# Antibody mutations against an ANTAR domain-containing protein

Target, from Amycolatopsis thailandensis: MHRPDPSGLIEQAKGMIMLMCTCDAEQAFAALREVSRHTQVTLHDVADVIVASGTRTVLTTVDEDTARRIRREVRLRIFGAFEK

Starting Fv, each chain numbered sequentially: VH: QVQLPESGPRLVKPSETLSLTCSVSGESVSSRDYAWTWIRQHPGKGLEWIGNINYSGITRYSPSLKTRLTISIDTSKNQFYLRLNSATAADTAVYYCARISTEPGPTGYTPHGIDVWGQGTTVTVSS VL: DIVMTQSPLSLPVTPGEPASISCRSSQSDEWLAPFASIDWYLQKPGQSPQLLIYLMDDRASGVPDRFSGSGSGTYFTLKISRVEAEDVGVYYCMQIRRGRLTFGQGTKVEIK

Structure prediction before any mutation:
């Protein structure tokens, strides 16, 4: 399986968040940064978890416990959000 | 402790407007931590969502009721309101107001459950 | 837009036995599945509904640990490890998607 470079993963994760919350790219990026801050995981690895989870691909950069924490933060802060 | 008593007429005539008030105590309706919702339950049936309003006045309505529905908020009275125009017998139900726990964020606000419910008020639409 | 389908609609129980209620969302985007969640509510006879579980598996304050939630994709489960008499009532799942709330049709739990 081929992984995109770091900036490609971040753009892919932003795209997924834009669809989850019906928000623009600036809001999506801010949401990625929030998840990164709250989990103490780099922006790149947060993006990796989001993209890998949504595409059902195998993670190599974080353990499953960390991936679950990131997915919980996405559920908590992004999924099902009321618009603006 | 937070309380959400509903009030308004218990009997509404067909074609008239169903109007209810939720009087919030123990919490401010202008808090960024919460959104406010109306939910109803027809006799012998399950729960049906009507709509929400947040601290800034942004509303979201059930598609089936949207054309007849207005939800509003008055921060000075610490109340929020339901108006449902052109009432019919199908609107006969118990009406609840309730509080949605939320967290503000860059994509909007995220709900964490409907954590406080009013006691409910029965509204009958009949001639 | 979405429909929440509960099963079973009626669940007779004996106190001390486990119970399980399922809820299925019509939301079909497989890529959202890892991030989806629901709430569970209980309406005891003659009472307003009360929150049991939010974010799929978090118990609300004061809810006993015999209640647990889980789920994957569009399929979610509420379990009661040992039913007690005070657990009777109607259980509702609810999902929020794009700012809209959708309840399941309810599962009536009663002592047989």
């Amino acid at each position: 399986m081929h992984r995109p470079d770091p900036s490609g993963l971040i753009e892919q994760a932003k795209g997924m968040i834009m669809l989850m919350c019906t928000c623009d790219a600036e809001q999506a990026f801010a949401a990625l940064r929030e998840v990164s801050r709250h989990t103490q995981v780099t922006l790149h690895d947060v993006a990796d978890v989001i993209v890998a989870s949504g595409t059902r691909t195998v993670l190599t950069t974080v353990d499953e416990d960390t991936a679950r924490r990131i997915r919980r933060e996405v559920r908590l802060r992004i999924f099902g959000a009321f618009e603006k | 402790q937070v309380q959400l008593p509903e009030s308004g007429p218990r009997l509404v005539k067909p074609s008239e407007t169903l109007s209810l008030t939720c009087s919030v105590s123990g919490e401010s309706v202008s808090s960024r931590d919460y959104a406010w919702t109306w939910i109803r339950q027809h006799p012998g049936k399950g729960l049906e969502w009507i709509g929400n309003i947040n601290y800034s006045g942004i509303t979201r309505y059930s598609p089936s009721l949207k054309t007849r529905l207005t939800i509003s908020i008055d921060t000075s009275k610490n109340q929020f309101y339901l108006r449902l125009n052109s009432a019919t017998a199908a609107d006969t139900a118990v009406y609840y107001c309730a509080r949605i726990s939320t967290e503000p964020g860059p994509t909007g606000y995220t709900p964490h459950g409907i954590d406080v419910w009013g006691q409910g008020t029965t509204v009958t639409v009949s001639s | 837009d979405i429909v929440m389908t509960q099963s079973p609609l009626s669940l007779p129980v004996t106190p001390g036995e486990p119970a399980s209620i399922s809820c299925r969302s019509s939301q079909s985007d497989e890529w959202l599945a890892p991030f989806a969640s629901i709430d569970w509510y209980l309406q005891k006879p003659g009472q307003s509904p009360q929150l049991l579980i939010y974010l799929m598996d978090d118990r609300a304050s004061g809810v006993p640990d015999r209640f647990s939630g889980s789920g994957s994709g569009t399929y979610f489960t509420l379990k009661i490890s040992r039913v007690e008499a005070e657990d009777v009532g109607v259980y509702y799942c609810m999902q929020i998607r794009r700012g809209r709330l959708t309840f399941g049709q309810g599962t009536k739990v009663e002592i047989k």

Every structure and outcome here came from computation, not from an assay.

## Light F to D at position 35

The predicted verdict on this mutant was a large loss in affinity. Light F35, in CDR-L1, had rested against target M20, I50, S53, R71 and V74. With aspartate, no reliable complex emerged, plausibly because this largely nonpolar patch could not accommodate a charge. The starting design remained the incumbent.

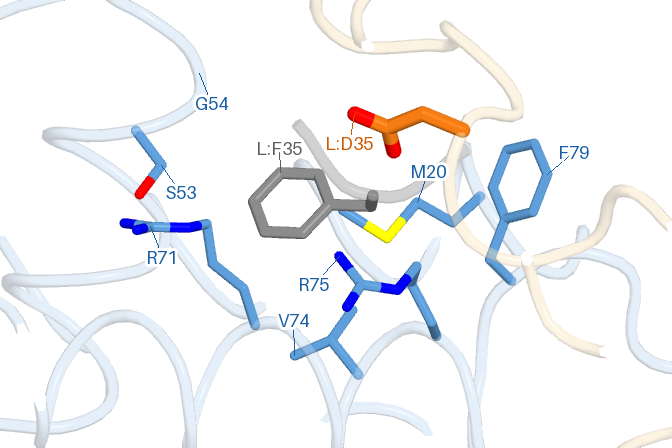
Light F to D at position 35, overlaid on the earlier pose near target M20, R71 and V74, with the old side chain gray, the new orange and the target blue. Each close-up shows one of several predicted models, with close polar atoms joined by dashes; the text counts only contacts that most of the models share.

## Heavy P to R at position 106, light G to P at position 99

This pair was classed as affinity-reducing in the model and was dropped. Heavy P106, in CDR-H3, had touched target A30, A31 and E34, with a backbone hydrogen bond to Q27. Arginine found no stable contact, and heavy T110 lost its bond to target L76. Light position 99, in CDR-L3, only grazed the target either way.

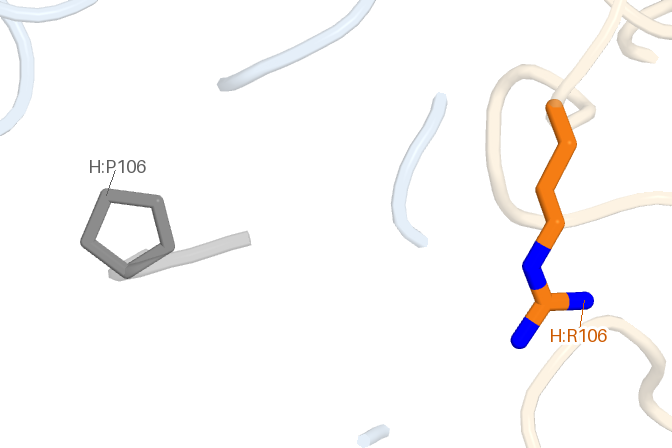
Heavy P to R at position 106, with the old binder overlaid on the new pose and no target residue close enough to draw.

## Light F to L at position 35

Leucine gave a predicted affinity loss, and the incumbent stood. It kept target S53, R71 and V74 but no longer reached M20 or I50. Hydrophobicity alone seemed insufficient without the ring's reach.

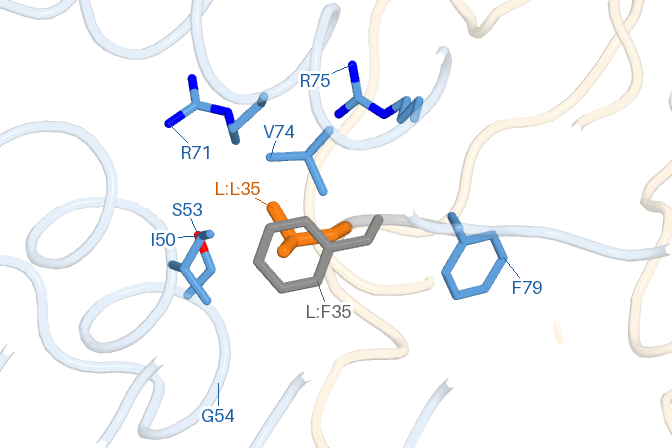
Light F to L at position 35, among target I50, S53, R71 and V74.

## Light M to Q at position 56

Glutamine probably made no real difference to modelled affinity and was not kept. Both side chains merely brushed target R75 from CDR-L2, so little seemed to depend on their polarity.

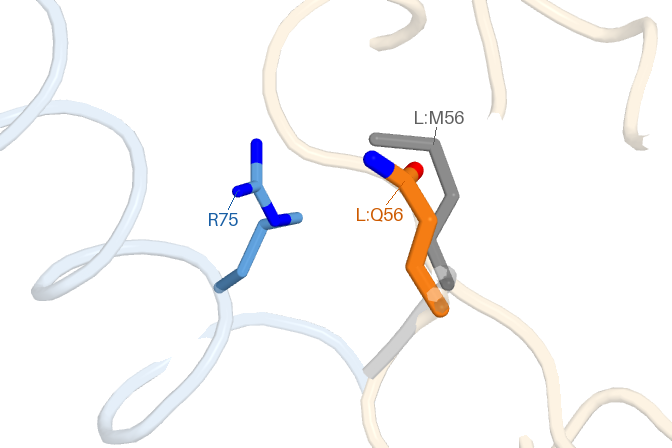
Light M to Q at position 56, beside target R75.

## Heavy P to L at position 111, light W to Y at position 31

The model marked this pair as affinity-enhancing, and it became the incumbent. Heavy L111 kept the proline's contact with target F82 but lost G80. The smaller, more polar light Y31 left target M16, L19 and M20, kept G54 and added T55. Elsewhere, heavy R60, E103 and T110 gained packing, while heavy I100 and Y109 slipped off target F82. Neither mutation was tested alone, so the credit could not be divided.

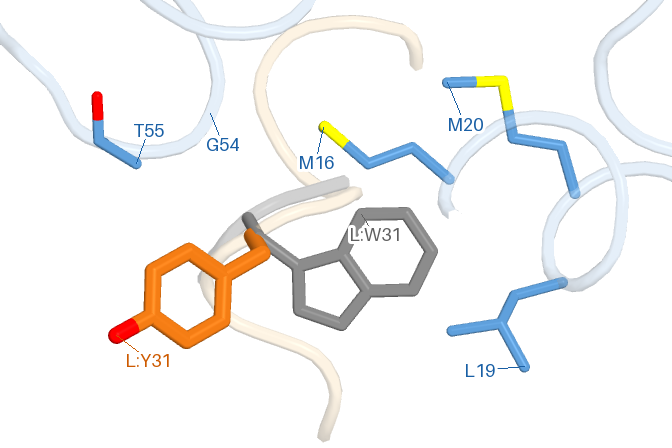
Light W to Y at position 31, near target M16, L19, M20, G54 and T55.

## Heavy P to T at position 106, light S to N at position 37

Predicted affinity fell sharply, and the pair was discarded. Heavy T106 formed hydrogen bonds with target E34 but lost A31, and its neighbour T107 left target C23 and Q27. Light N37 only skimmed target R75, which serine had packed against. The new bonds apparently could not offset the lost packing.

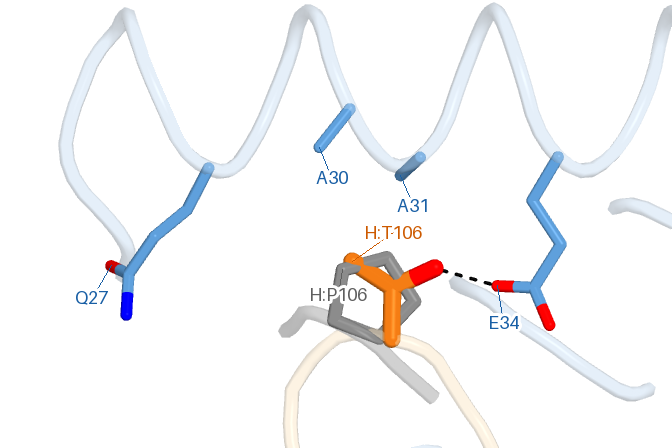
Heavy P to T at position 106, near target Q27, A30, A31 and E34.

## Heavy Y to F at position 109, light R to I at position 97

The computed verdict was little change in affinity, leaving the incumbent in place. Heavy F109 retained the backbone hydrogen bond to target F82 and added packing on F82 and K84. Light I97 lay against target F79, as arginine had. Neither the hydroxyl nor the positive charge looked essential.

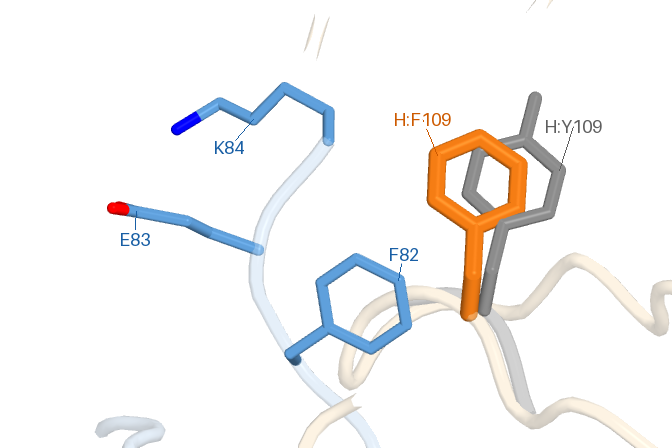
Heavy Y to F at position 109, beside target F82, E83 and K84.

## Heavy T to L at position 107

Leucine was rated affinity-reducing by the model and was set aside. It kept threonine's contacts with target C21, C23 and Q27 and added A31 and I78. However, heavy P106 lost target E34, and light E30 and S37 lost contacts too. The extra bulk may have shifted the binder's seating.

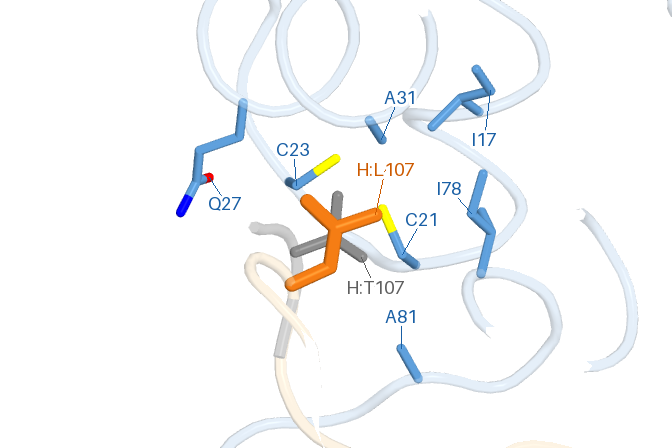
Heavy T to L at position 107, among target C21, C23, Q27, A31 and I78.

## Heavy P to V at position 106, heavy G to W at position 108

This mutant brought a large predicted affinity loss and went no further. Tryptophan, replacing a barely engaged glycine, reached target Q27, A31, A81 and F82 and bonded to the R77 backbone. But heavy V106 held none of proline's contacts, and heavy T107 left target C21 and C23, suggesting a displaced loop tip.

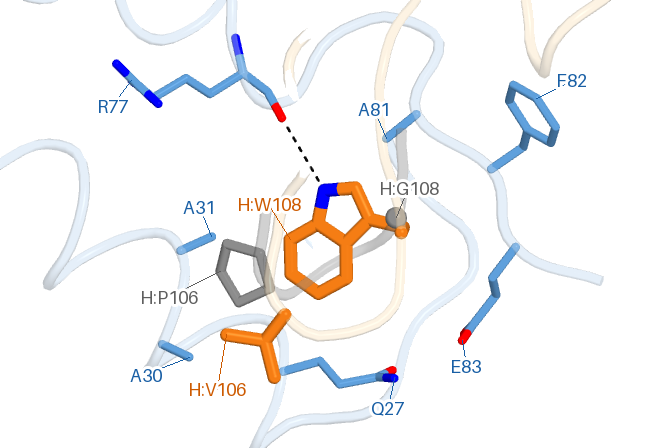
Heavy G to W at position 108 and P to V at position 106, near target Q27, A31, R77 and F82.

## Light F to E at position 35

The expected result was much weaker binding, so phenylalanine stayed. Glutamate formed a salt bridge with target R75 and still touched R71, but abandoned M16, M20, I50, S53, V74 and F79. As with aspartate, charge seemed a poor substitute for nonpolar packing.

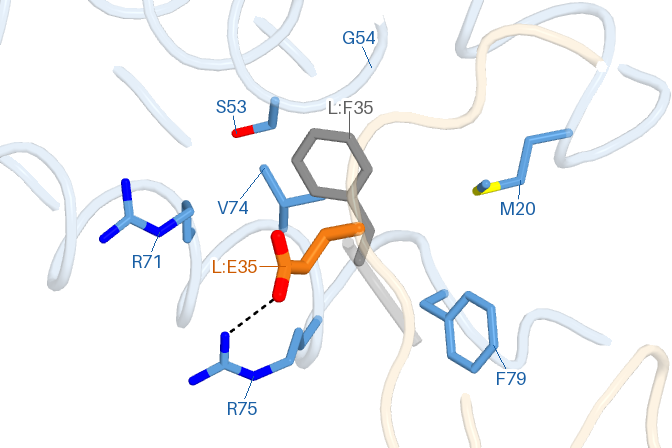
Light F to E at position 35, near target M20, R71, V74 and R75.

## Heavy T to F at position 107, heavy Y to E at position 109

The model classed this pair as strongly affinity-reducing, and it was dropped. Heavy F107 added target I17, A31 and I78, but heavy P106 lost A30 and E34, echoing the effect of leucine at 107. Heavy E109 forfeited the backbone bond to target F82. Either mutation could have contributed.

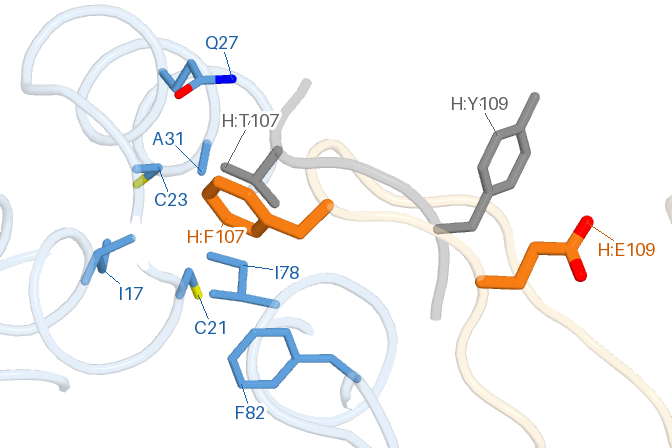
Heavy T to F at position 107 and Y to E at position 109, near target I17, C21, I78 and F82.

## Heavy T to N at position 110

Asparagine lowered predicted affinity and was not kept. Threonine had bonded to the target L76 backbone while packing on L76, R77, I78 and A81. Asparagine bonded to the R77 and A81 backbones instead, losing L76 and I78. Threonine's hydroxyl and methyl probably suited this mixed surface better.

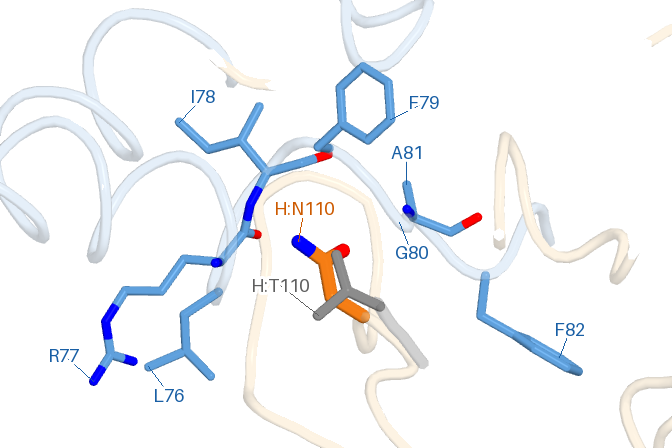
Heavy T to N at position 110, along target L76 through F82.

## Light P to S at position 34, light L to G at position 55

The computed verdict was a large loss in affinity, and the incumbent held. Light P34 had leaned on target S53 and R56, and light L55 on R75 and L76. The mutant had no dependable pose, perhaps because it removed both a loop-stiffening proline and a fitted hydrophobic side chain.

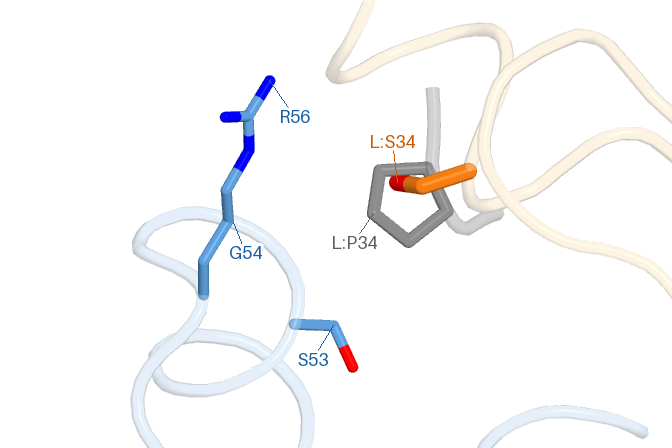
Light P to S at position 34, near target S53, G54 and R56.

## Heavy G to T at position 108, light L to Y at position 55

This pair was labelled strongly affinity-reducing in the model and was discarded. Again, no trustworthy complex formed. Threonine may have restricted a CDR-H3 turn skirting target A81 through K84, or tyrosine may have fitted target R75 and L76 less well than leucine.

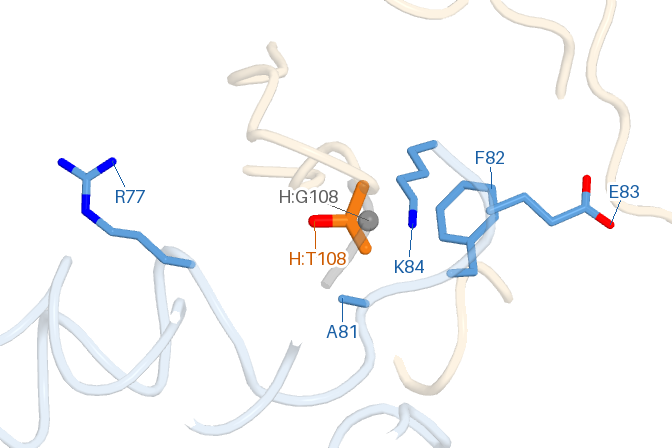
Heavy G to T at position 108, overlaid on the earlier pose near target R77, A81 and F82.

## Light L to W at position 32

Tryptophan gave a predicted affinity loss, so leucine stayed. It kept target L19, M20 and F79 but lost M16, while light E30, Y31 and R98 each gave up contact. The larger ring probably crowded its surroundings.

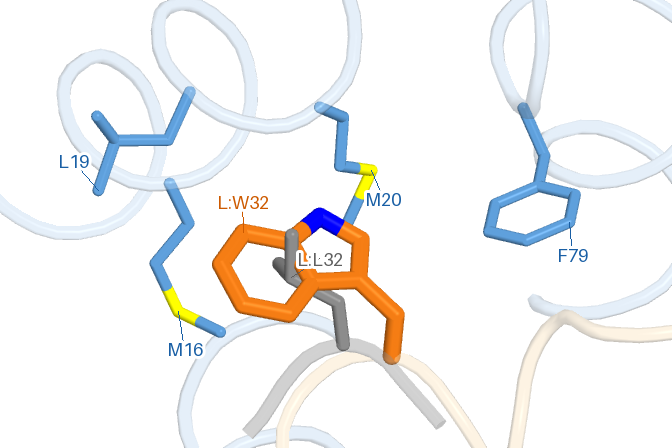
Light L to W at position 32, among target M16, L19, M20 and F79.

## Heavy E to D at position 103, light G to V at position 99

The expected outcome was far weaker binding, and the pair was dropped. The shorter heavy D103 kept the salt bridge to target R77 but stopped packing against it. Light V99 pressed on target F82, which glycine had only grazed. Heavy P106 lost target A30 and E34, suggesting that one or both mutations had moved CDR-H3.

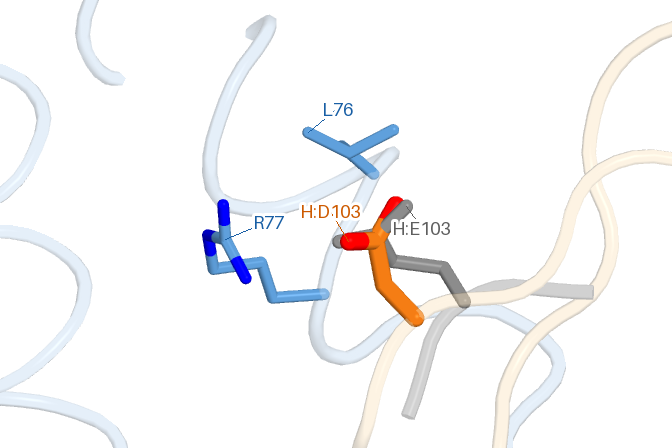
Heavy E to D at position 103, beside target L76 and R77.

## Heavy I to V at position 58

Valine was modelled as affinity-neutral and was not adopted. This CDR-H2 position traded target E83 for K84, and the target's tail seemed indifferent to the missing carbon.

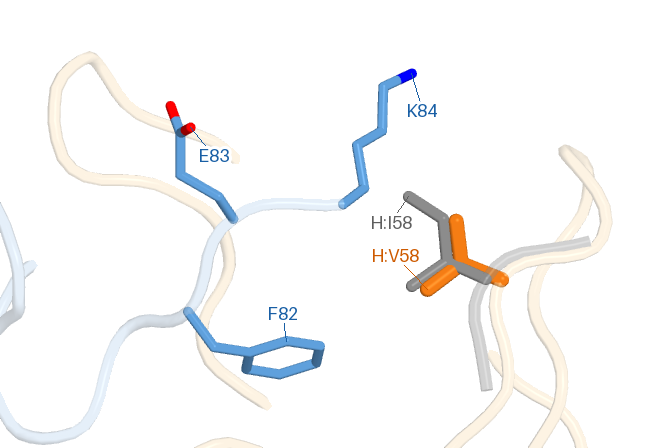
Heavy I to V at position 58, near target F82, E83 and K84.

## Light G to P at position 99

Proline produced a predicted affinity gain, and this mutant became the incumbent. It scarcely touched target F82, so direct contact did not explain the result. Heavy R60 gained a backbone bond to target E83, light L55 gained one to R75, and heavy Y109 packed on F82, although some CDR-L1 contacts lapsed. Proline may have steadied CDR-L3. Its earlier loss alongside arginine at heavy 106 thus pointed to the arginine, though the background had differed.

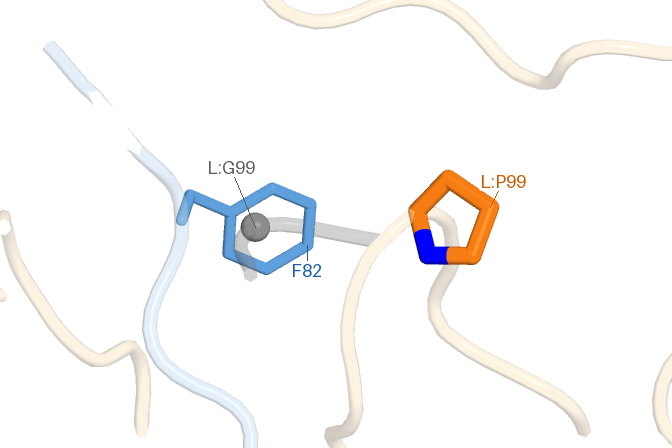
Light G to P at position 99, near target F82, with the old binder overlaid on the new pose.

## The resulting design

The best design carried heavy P to L at position 111, light W to Y at position 31 and light G to P at position 99. It was predicted to bind far better than the start, with a confidently modelled interface.

Final sequence: VH: QVQLPESGPRLVKPSETLSLTCSVSGESVSSRDYAWTWIRQHPGKGLEWIGNINYSGITRYSPSLKTRLTISIDTSKNQFYLRLNSATAADTAVYYCARISTEPGPTGYTLHGIDVWGQGTTVTVSS VL: DIVMTQSPLSLPVTPGEPASISCRSSQSDEYLAPFASIDWYLQKPGQSPQLLIYLMDDRASGVPDRFSGSGSGTYFTLKISRVEAEDVGVYYCMQIRRPRLTFGQGTKVEIK

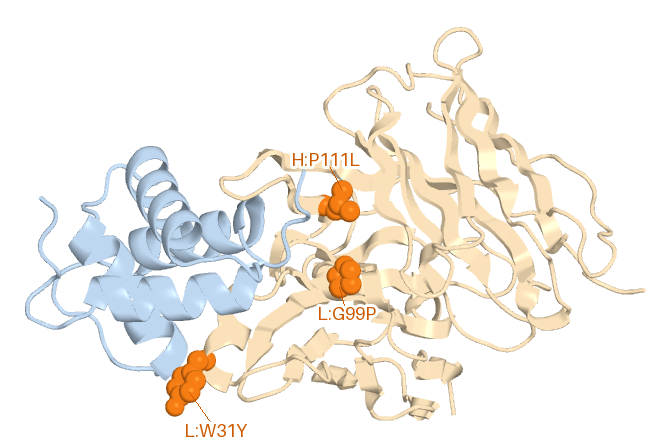
The whole final complex, with the target pale blue, the binder pale orange and the mutated side chains as orange spheres.

## What this target wants from a binder

The predictions favored phenylalanine at light 35, spanning target M20, I50 and V74, and leucine at light 32 against M16, L19 and M20. They favored compact threonines at heavy 107, near target C23 and Q27, and heavy 110, bonded to the L76 backbone. An aromatic residue at heavy 109 preserved the backbone bond to target F82, and proline at light 99 seemed to help indirectly.

Acidic residues at heavy 103 and light 30, 57 and 58 met the target's arginines. Heavy E103, P106 and G108 and light P34 and L55 looked worth keeping, though they were changed only in pairs. Heavy 58 and light 56 tolerated modest changes.

The predictions disfavored acids at light 35 and extra bulk at light 32 or heavy 107. New contacts repeatedly failed to pay when established ones nearby were lost.